The target was a PAS domain-containing protein from Deferribacterales, or possibly a single domain of it. The site lay across strands, loops and helices, where hydrophobic side chains sat among many basic ones. The binder was an antibody Fv.

Target sequence: MIGIGFDKLDELTDGVFYVDNKRRILFWNRGAEEITGYLKSECVGKMCFDDLLRHADHCGKELCRTDCPMQKTLKDGKPRELDAFLLNKRGERLPCTVSIKPLYDSTGAIRGATENFSLR

Starting binder: VH: EVQLVESGGGLVQPGGSLRLSCATSGFTYYVFFPSWVRQAPGKGLVWIGEVDQDDTNKNYTPSLKDQFTISRDNAKNTLYLQMNSLRAEDTAVYYCTRLEFEFLFIILEHGEYWGQGTLVTVSS VL: DIQMTQSPSSLSASVGDRVTITCRASQDIDNNVNWYQQKPGKAPKLLIYYAKHLESGVPSRFSGSGSGTDFTFTISSLQPEDIATYYCQQDWGLYDTFGQGTKLEIK

Predicted starting complex, target first:
Amino acid sequence: MIGIGFDKLDELTDGVFYVDNKRRILFWNRGAEEITGYLKSECVGKMCFDDLLRHADHCGKELCRTDCPMQKTLKDGKPRELDAFLLNKRGERLPCTVSIKPLYDSTGAIRGATENFSLR
Amino acid sequence: EVQLVESGGGLVQPGGSLRLSCATSGFTYYVFFPSWVRQAPGKGLVWIGEVDQDDTNKNYTPSLKDQFTISRDNAKNTLYLQMNSLRAEDTAVYYCTRLEFEFLFIILEHGEYWGQGTLVTVSS
Amino acid sequence: DIQMTQSPSSLSASVGDRVTITCRASQDIDNNVNWYQQKPGKAPKLLIYYAKHLESGVPSRFSGSGSGTDFTFTISSLQPEDIATYYCQQDWGLYDTFGQGTKLEIK
């Protein structure tokens, strides 16, 4: 049963990753590997706030340090879309559009969130 | 059925070392995170640390990280806790735990499993 | 280093009573608190996650609330099988910490 949708996620050019409620990365698709240069094995198990992508706004303010959109969605279940700059493995800031959505368990409770990101 | 069985506990002298094992068996979700937690007799729970399923990303309680090392043997489906320079305060029941996740589109299911614990006694 | 201060350390109540246990974090940890039950001689069992969500299979008499630094765990009507020690646990940072526990006994 588990993993039926993973092949479709790896067909996307967008980067996609999943986190649990402690913002630990559970899944990292091929698009995310290609955009960021980080392999799945480097990311799964890592906290997304632990100096991985370092999301920033157009002024360079790091969003994960002050007002993490991922944590907000985990708390209230509201989807979020924003423009951000993501840091790739080579240290380059990439302009991206970021979309964050909640993940639910079978009872309807929030168990995590997913982030889609695409190059602008 | 997922089962976690700790072993390797026993009596050890102060300053000694001991390696605990946690054998896992049963169905595995796609993603899992094993960890160790201890509980001194009559005391509360103390989180020791965790590792990812590939033995790559590890986190520890800072006061314990110089003394304890968590590792996995993927071929044996076994989690280890290496304990060094043991003191009387390290006397505890040591539990292994395992957090698992299963995905289907926007559905994220979770399972949390605990072993029954193994007692470590540090005494002269 | 996030400390979780749990209160009270022990509690006696009668069957049918409403039971409340509190937990205070040493810093803002948003909703990243979990609540565990440990019966004598057994491993801990997760009851509540992310401050307020009920783990699958957990009776609805258990609930959690709070955000930031102050969190509350409630049993709405105490049952005999609820004799246990209860722990809060934070998972905000890179490592987890537990409160010191609350031992619950039936009068």

Structures and outcomes alike were computed, so the effect of each swap was inferred rather than measured. Numbering runs sequentially along each chain. Binder residues carry the label VH or VL, and unlabelled residues belong to the target.

At the outset, CDR-H3 lay over Tyr18, Leu26 and Leu103 and paired its backbone with Tyr104. Acidic residues from both chains met Lys22, Arg24, Lys75 and Arg111. Each variant was built on the incumbent, the best design up to that point.

The first swap was VH Glu109→Lys in CDR-H3, where the glutamate had rested against Asp105 and hydrogen-bonded to Ser106. The variant was predicted to bind the target better and became the incumbent. The lysine found no lasting partner, while VH Phe101 gained contact with Arg111 and VL Glu55 lost its salt bridge to it. Relief of repulsion from Asp105 may have outweighed the lost bonds.

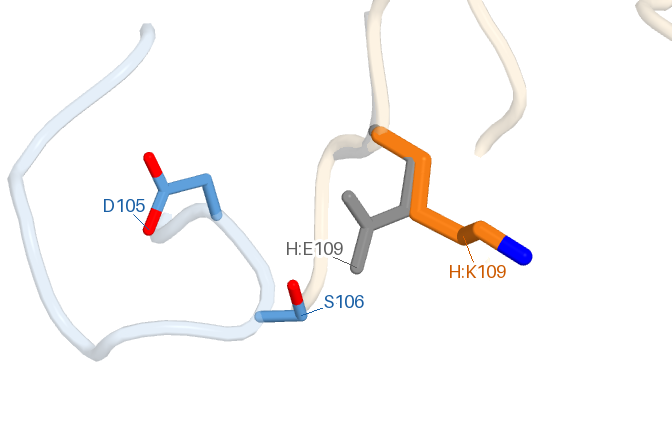
VH Glu109→Lys beside Asp105 and Ser106, with the old side chain gray, the new one orange and target residues blue, as in all the close-ups. The close-ups each come from a single predicted structure, whose polar contacts are dashed; the description keeps to bonds found in a majority of the models.

VH Phe101→Gln replaced a CDR-H3 ring that lay against Asp20, Leu26 and Arg111. The swap was predicted to be highly detrimental to binding, and the model could not place the binder reliably. A flexible amide was probably a poor substitute for a broad nonpolar face over Leu26.

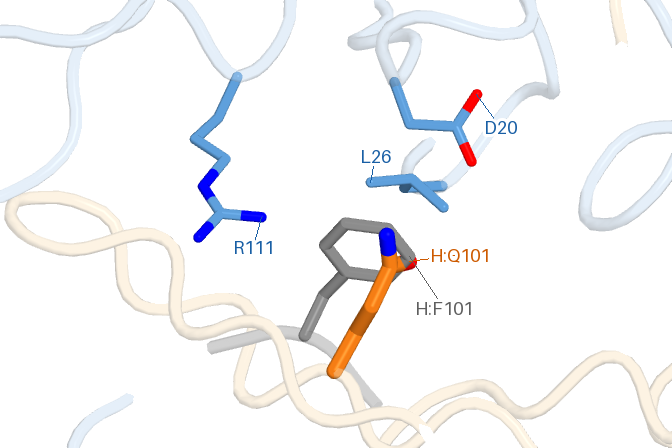
VH Phe101→Gln with Asp20, Leu26 and Arg111.

Another variant combined VH Tyr30→Leu, VH Val31→Leu, VH Asn57→Val and VH Phe101→Val. The first two residues had touched Phe6 and grazed Leu26, respectively. The asparagine had bonded to the backbone of Glu42 and Val44, and the phenylalanine had spanned Asp20, Leu26 and Arg111. Set against the incumbent, this was a far weaker binder in the prediction. Both leucines made nonpolar contacts, but VH Val57 lacked the backbone bonds and VH Val101 reached only Leu26. Either loss could have contributed.

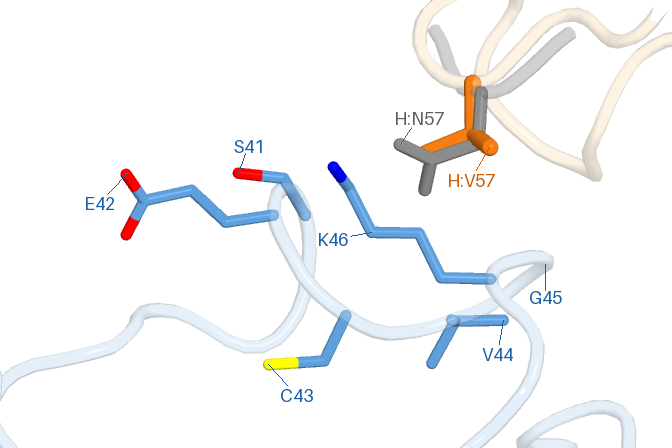
VH Asn57→Val beside the target stretch from Ser41 to Lys46.

VL Asp91→Glu lengthened a CDR-L3 side chain that rested against Lys22. The modelled interface was plausibly less stable. The glutamate still touched Lys22, but neighbouring VL Trp92 lost its backbone hydrogen bond to Arg23. With charge unchanged, the extra methylene may have nudged the loop out of position.

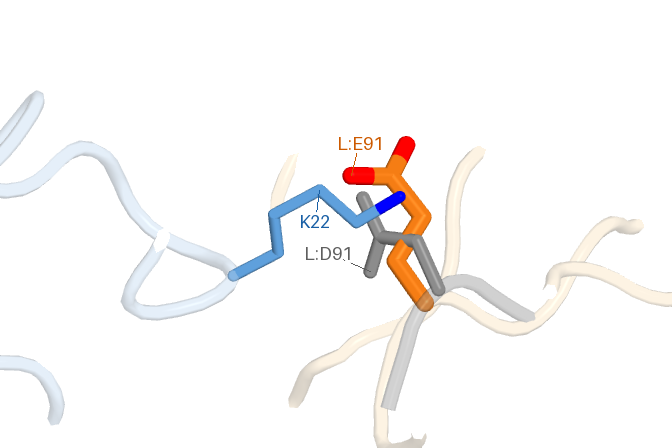
VL Asp91→Glu next to Lys22.

VH Asp52→Phe, VH Asn57→Val, VL Asn32→Val and VL Trp92→Phe came together. The aspartate had only skimmed Ser41, Val44 and Gly45. The VH asparagine had bonded to the backbone of Glu42 and Val44, the VL asparagine to Asn21 and Gln71, and the tryptophan had lain against Arg23 and Gln71. The predicted interaction was severely undermined, with no dependable pose. Stripping polar groups from both chains was a likely cause, though no single swap could be blamed.

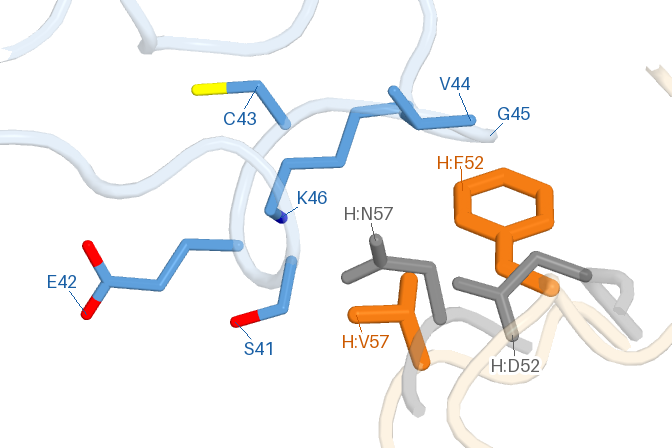
VH Asn57→Val and VH Asp52→Phe near Ser41 to Lys46, with the variant laid onto the earlier design's pose.

The next variant carried VH Tyr30→His, VL Asp30→Ser, VL Asn31→Leu and VL Asp91→Gly. In that order, the old residues had touched Phe6, bonded to Gln71 and Lys75, leaned on Lys75, and met Lys22. By the model's reckoning, it was a much weaker binder than the incumbent. The serine kept a bond to Gln71 and the leucine still met Lys75, but the salt bridge was gone. The histidine had no regular partner and the glycine scarcely reached Lys22. Removing two acids facing lysines probably contributed.

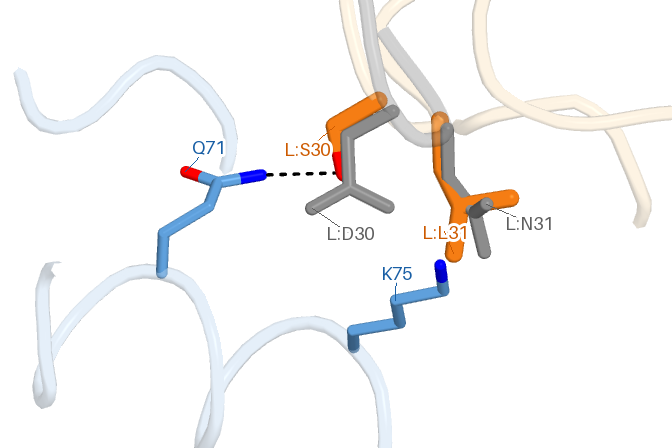
VL Asp30→Ser and VL Asn31→Leu beside Gln71 and Lys75.

VH Asn57→Asp, VH Phe103→Met, VH Ile107→Leu and VL Asp91→Glu were then combined. The old residues had, respectively, bonded to the Glu42 and Val44 backbone, covered Phe6 and Tyr18, brushed Tyr104 to Ser106, and touched Lys22. The variant was expected to bind far worse, and its placement was uncertain. The VL swap had already been unfavorable alone, but the shares of the others could not be separated here.

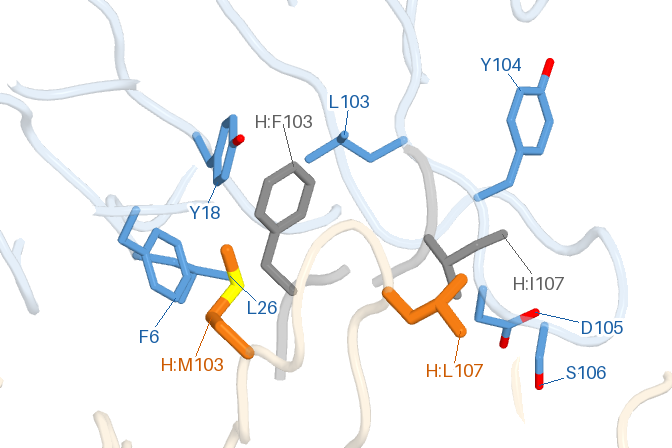
VH Phe103→Met and VH Ile107→Leu with Phe6, Tyr18, Leu26 and Leu103 to Ser106.

VL Tyr49→Arg altered a framework residue that hydrogen-bonded to Asp105 and lay against Arg111. Applied to this binder, it was predicted to be very damaging. No trustworthy pose emerged. Although arginine might have paired with Asp105, it presumably set a positive charge against Arg111 where an aromatic ring had been.

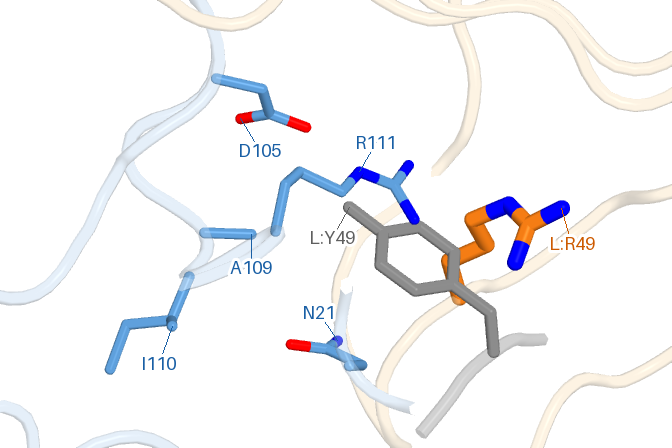
VL Tyr49→Arg among Asn21, Asp105, Ala109, Ile110 and Arg111.

VL Trp92→Ile removed the CDR-L3 ring that lay against Arg23 and Gln71, at a position whose backbone also bonded to Arg23. Compared with the incumbent, the variant was a weaker predicted binder. The isoleucine met Asn21 and Lys22 instead, and the whole pose shifted. VH Glu50 lost its salt bridge to Lys22, while VH Asp52 gained one to Lys46. The large indole seemed to help hold the Fv in register.

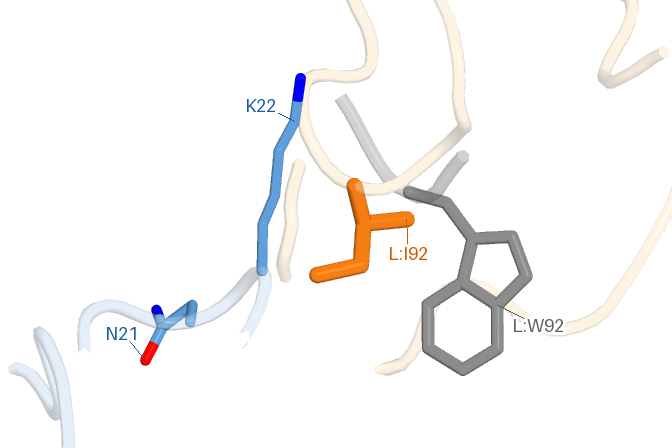
VL Trp92→Ile with Asn21 and Lys22, the old binder laid onto the new pose.

VH Tyr30→Leu, VH Asn59→Asp, VL Asp30→Asn and VL Asp91→Asn formed the next set. The tyrosine had touched Phe6, and the asparagine had grazed Gly45 and Met47. The first aspartate had engaged Gln71 and Lys75, and the second Lys22. The predicted interface was much less stable, and the model settled on no credible arrangement. Two acids facing lysines had again been neutralized, a plausible but unisolated cause.

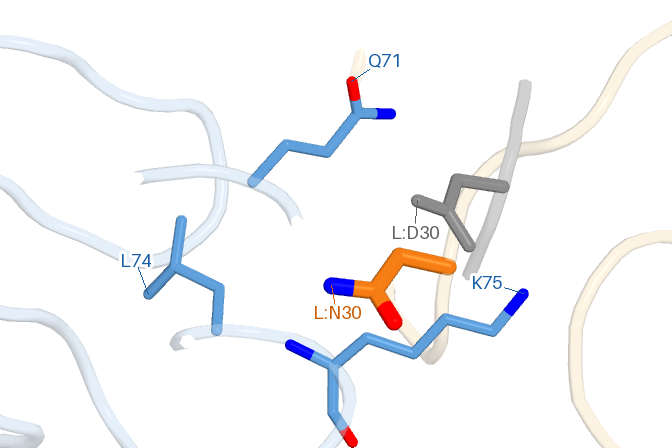
VL Asp30→Asn near Gln71, Leu74 and Lys75.

VL Asp30→Lys reversed the charge of the CDR-L1 residue that hydrogen-bonded to Gln71 and formed a salt bridge with Lys75. In the model, the interaction was badly undermined and the pose unreliable. Attraction to Lys75 had probably become repulsion. The poor showing of the variants containing serine or asparagine here was also consistent with a preference for an acid.

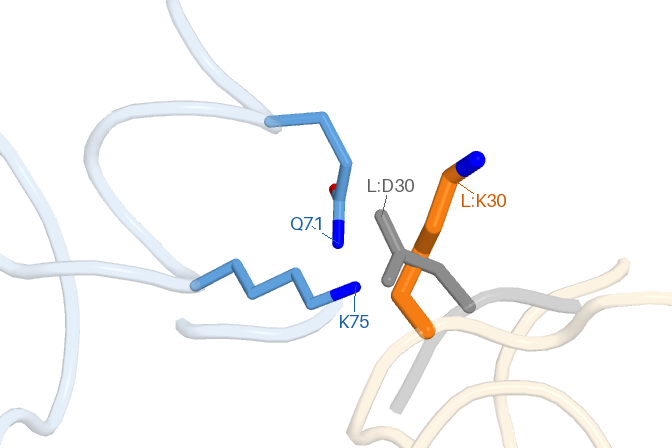
VL Asp30→Lys beside Gln71 and Lys75.

VH Asn57→Asp was also tried alone, replacing the CDR-H2 amide that touched Lys46 and bonded to the backbone of Glu42 and Val44. The model judged this a far weaker binder than the incumbent. The aspartate gained a salt bridge with Lys46 but lost both backbone bonds, and VL bonds to Gln71 and Arg23 vanished too. Backbone carbonyls need a hydrogen-bond donor, which neither aspartate nor valine offers, and the new ion pair apparently could not compensate.

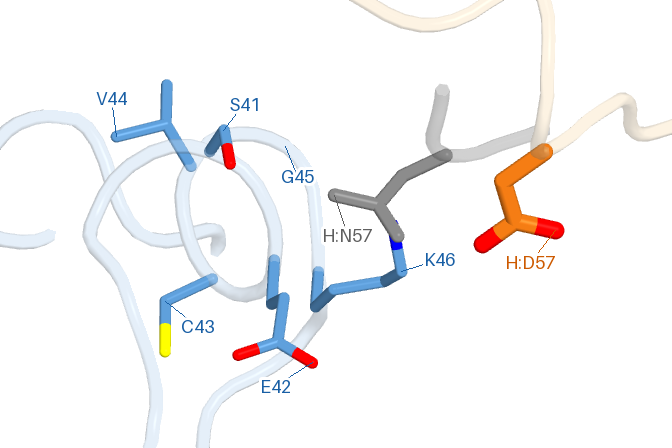
VH Asn57→Asp beside Ser41 to Lys46.

VH Phe105→Leu changed a CDR-H3 residue that only brushed Leu103. The variant was predicted to bind about as well, and the incumbent stayed. The leucine made glancing contact with Tyr18 and Leu103, suggesting that little depended on the ring.

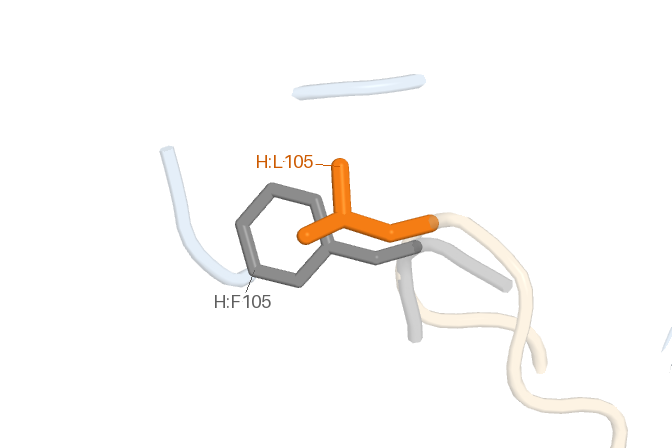
VH Phe105→Leu, with no target residue close enough to be drawn.

VH Asp54→Asn neutralized a CDR-H2 residue with no persistent target contact. The swap was predicted to benefit binding and was carried forward. The asparagine had no steady partner either, although VH Tyr30 gained contact with Phe27. The contacts did not clearly explain the improvement.

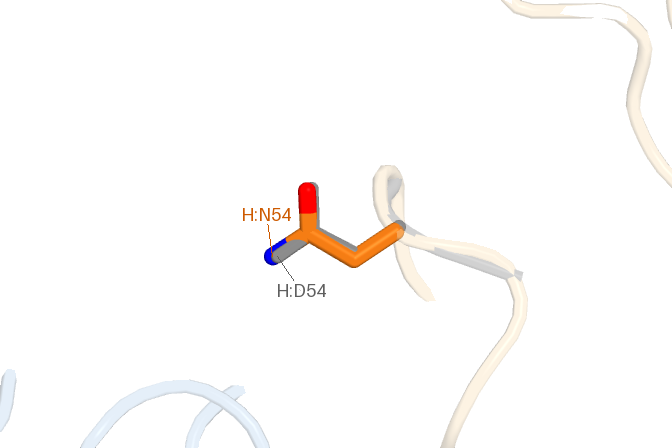
VH Asp54→Asn, with no target residue near enough to appear.

VH Val31→Pro, VH Phe103→Leu, VH Ile107→Ala and VH Leu108→Trp were made together. The valine and isoleucine had made only light contacts, and the phenylalanine had covered Phe6, Tyr18 and Phe27. The leucine had lain on Leu26, Leu103 and Arg111, pairing its backbone with Tyr104. Set against the incumbent, this variant was a weaker binder in the model. The tryptophan reached further, to Tyr18 and Gly112, but the backbone pairing disappeared. VH Tyr30 also left Phe6 and Phe27, and VH Asn57 lost its bond to Val44. Added bulk may have displaced the loop, though the other swaps could equally have mattered.

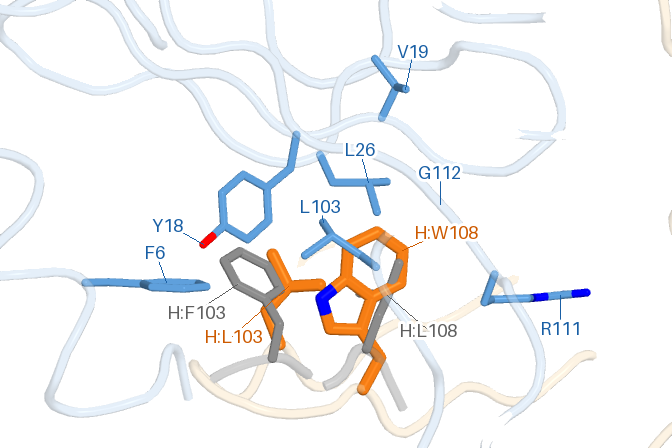
VH Leu108→Trp and VH Phe103→Leu among Phe6, Tyr18, Val19, Leu26, Leu103, Arg111 and Gly112.

VH Leu99→Glu, VH Leu108→Ile, VH Lys109→Glu and VH Tyr in place of histidine, written VH His110→Tyr, all lay in CDR-H3. The first leucine had skimmed Asp20, Arg24 and Arg111, while the second had lain on Leu26, Leu103 and Arg111. The lysine had lacked a partner, and the histidine had hydrogen-bonded to Arg111. The predicted interface was plausibly more stable, and this variant became the incumbent. VH Glu99 formed a salt bridge with Arg24, VH Ile108 kept the backbone pairing with Tyr104, and VH Tyr110 lay against Arg111. The restored VH Glu109 regained its bonds to Ser106, despite the like charge of Asp105. The new salt bridge was an attractive explanation, but no swap was isolated.

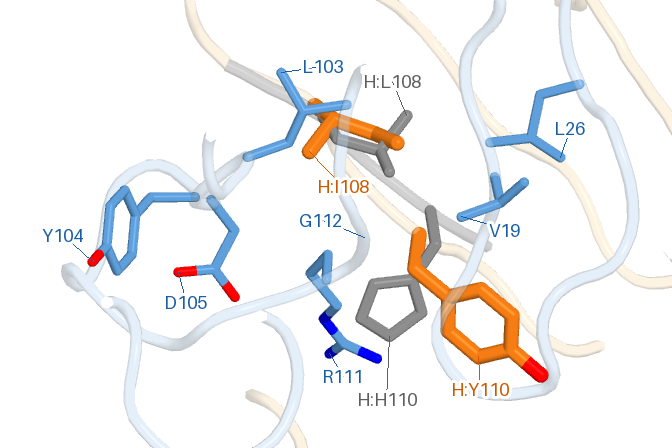
VH Leu108→Ile and VH His110→Tyr with Val19, Leu26, Leu103, Tyr104, Asp105, Arg111 and Gly112.

VH Phe103→Ile replaced the ring that now covered Phe6, Tyr18 and Leu26. The predicted interaction was essentially undisturbed, and the swap was not retained. Isoleucine reached the same residues, although VH Tyr30 lost touch with Phe6. Nonpolar coverage seemed to matter more here than aromaticity.

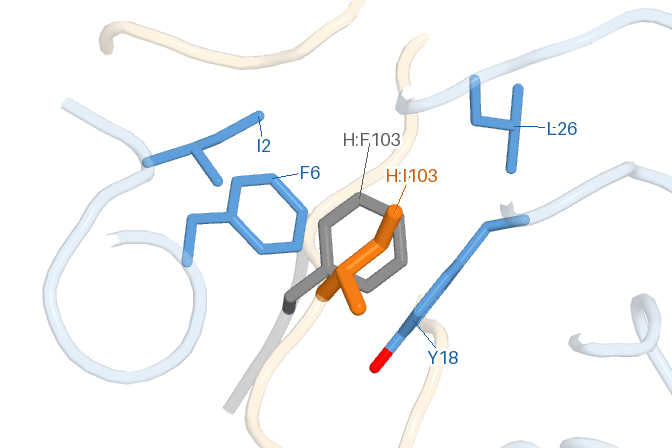
VH Phe103→Ile with Ile2, Phe6, Tyr18 and Leu26.

The best design overall carried VH Asp54→Asn, VH Leu99→Glu, VH Leu108→Ile and VH His110→Tyr, with VH position 109 back at its original glutamate. It was predicted to bind far better than the starting design, through a confidently modelled interface.

Final binder: VH: EVQLVESGGGLVQPGGSLRLSCATSGFTYYVFFPSWVRQAPGKGLVWIGEVDQNDTNKNYTPSLKDQFTISRDNAKNTLYLQMNSLRAEDTAVYYCTREEFEFLFIIIEYGEYWGQGTLVTVSS VL: DIQMTQSPSSLSASVGDRVTITCRASQDIDNNVNWYQQKPGKAPKLLIYYAKHLESGVPSRFSGSGSGTDFTFTISSLQPEDIATYYCQQDWGLYDTFGQGTKLEIK

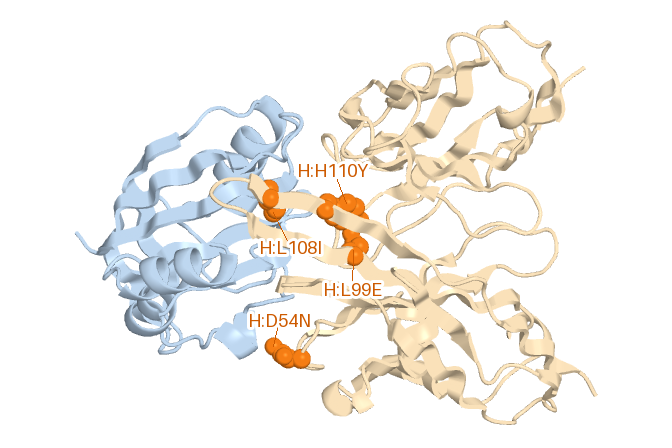
The whole final complex, with the target pale blue, the binder pale orange and side chains that differ from the start shown as orange spheres.

For this target, the predictions favored a nonpolar CDR-H3 surrounded by well-placed acids and hydrogen-bond donors. The nonpolar part called for phenylalanine at VH 101 over Leu26, and phenylalanine or isoleucine at VH 103 over Phe6 and Tyr18. Leucine or isoleucine at VH 108 accompanied backbone pairing with Tyr104. Around it, the favored residues were aspartate at VL 30 for Lys75, the short aspartate at VL 91 for Lys22, and asparagine at VH 57 for the Glu42 and Val44 backbone. Aromatic rings suited VL 49 against Arg111 and VL 92 against Arg23.

The best design also paired VH Glu99 with Arg24 and kept salt bridges from VH Glu50, VL Glu55 and VL Asp96, none of them tested alone. VH 54 did better with asparagine than aspartate, VH 105 tolerated leucine, and the preferred charge at VH 109 remained unsettled. The predictions argued against placing positive charge opposite Lys75 or Arg111, giving up the rings at VH 101 or VL 92, lengthening VL 91, and trading the backbone hydrogen bonds of VH 57 for a salt bridge.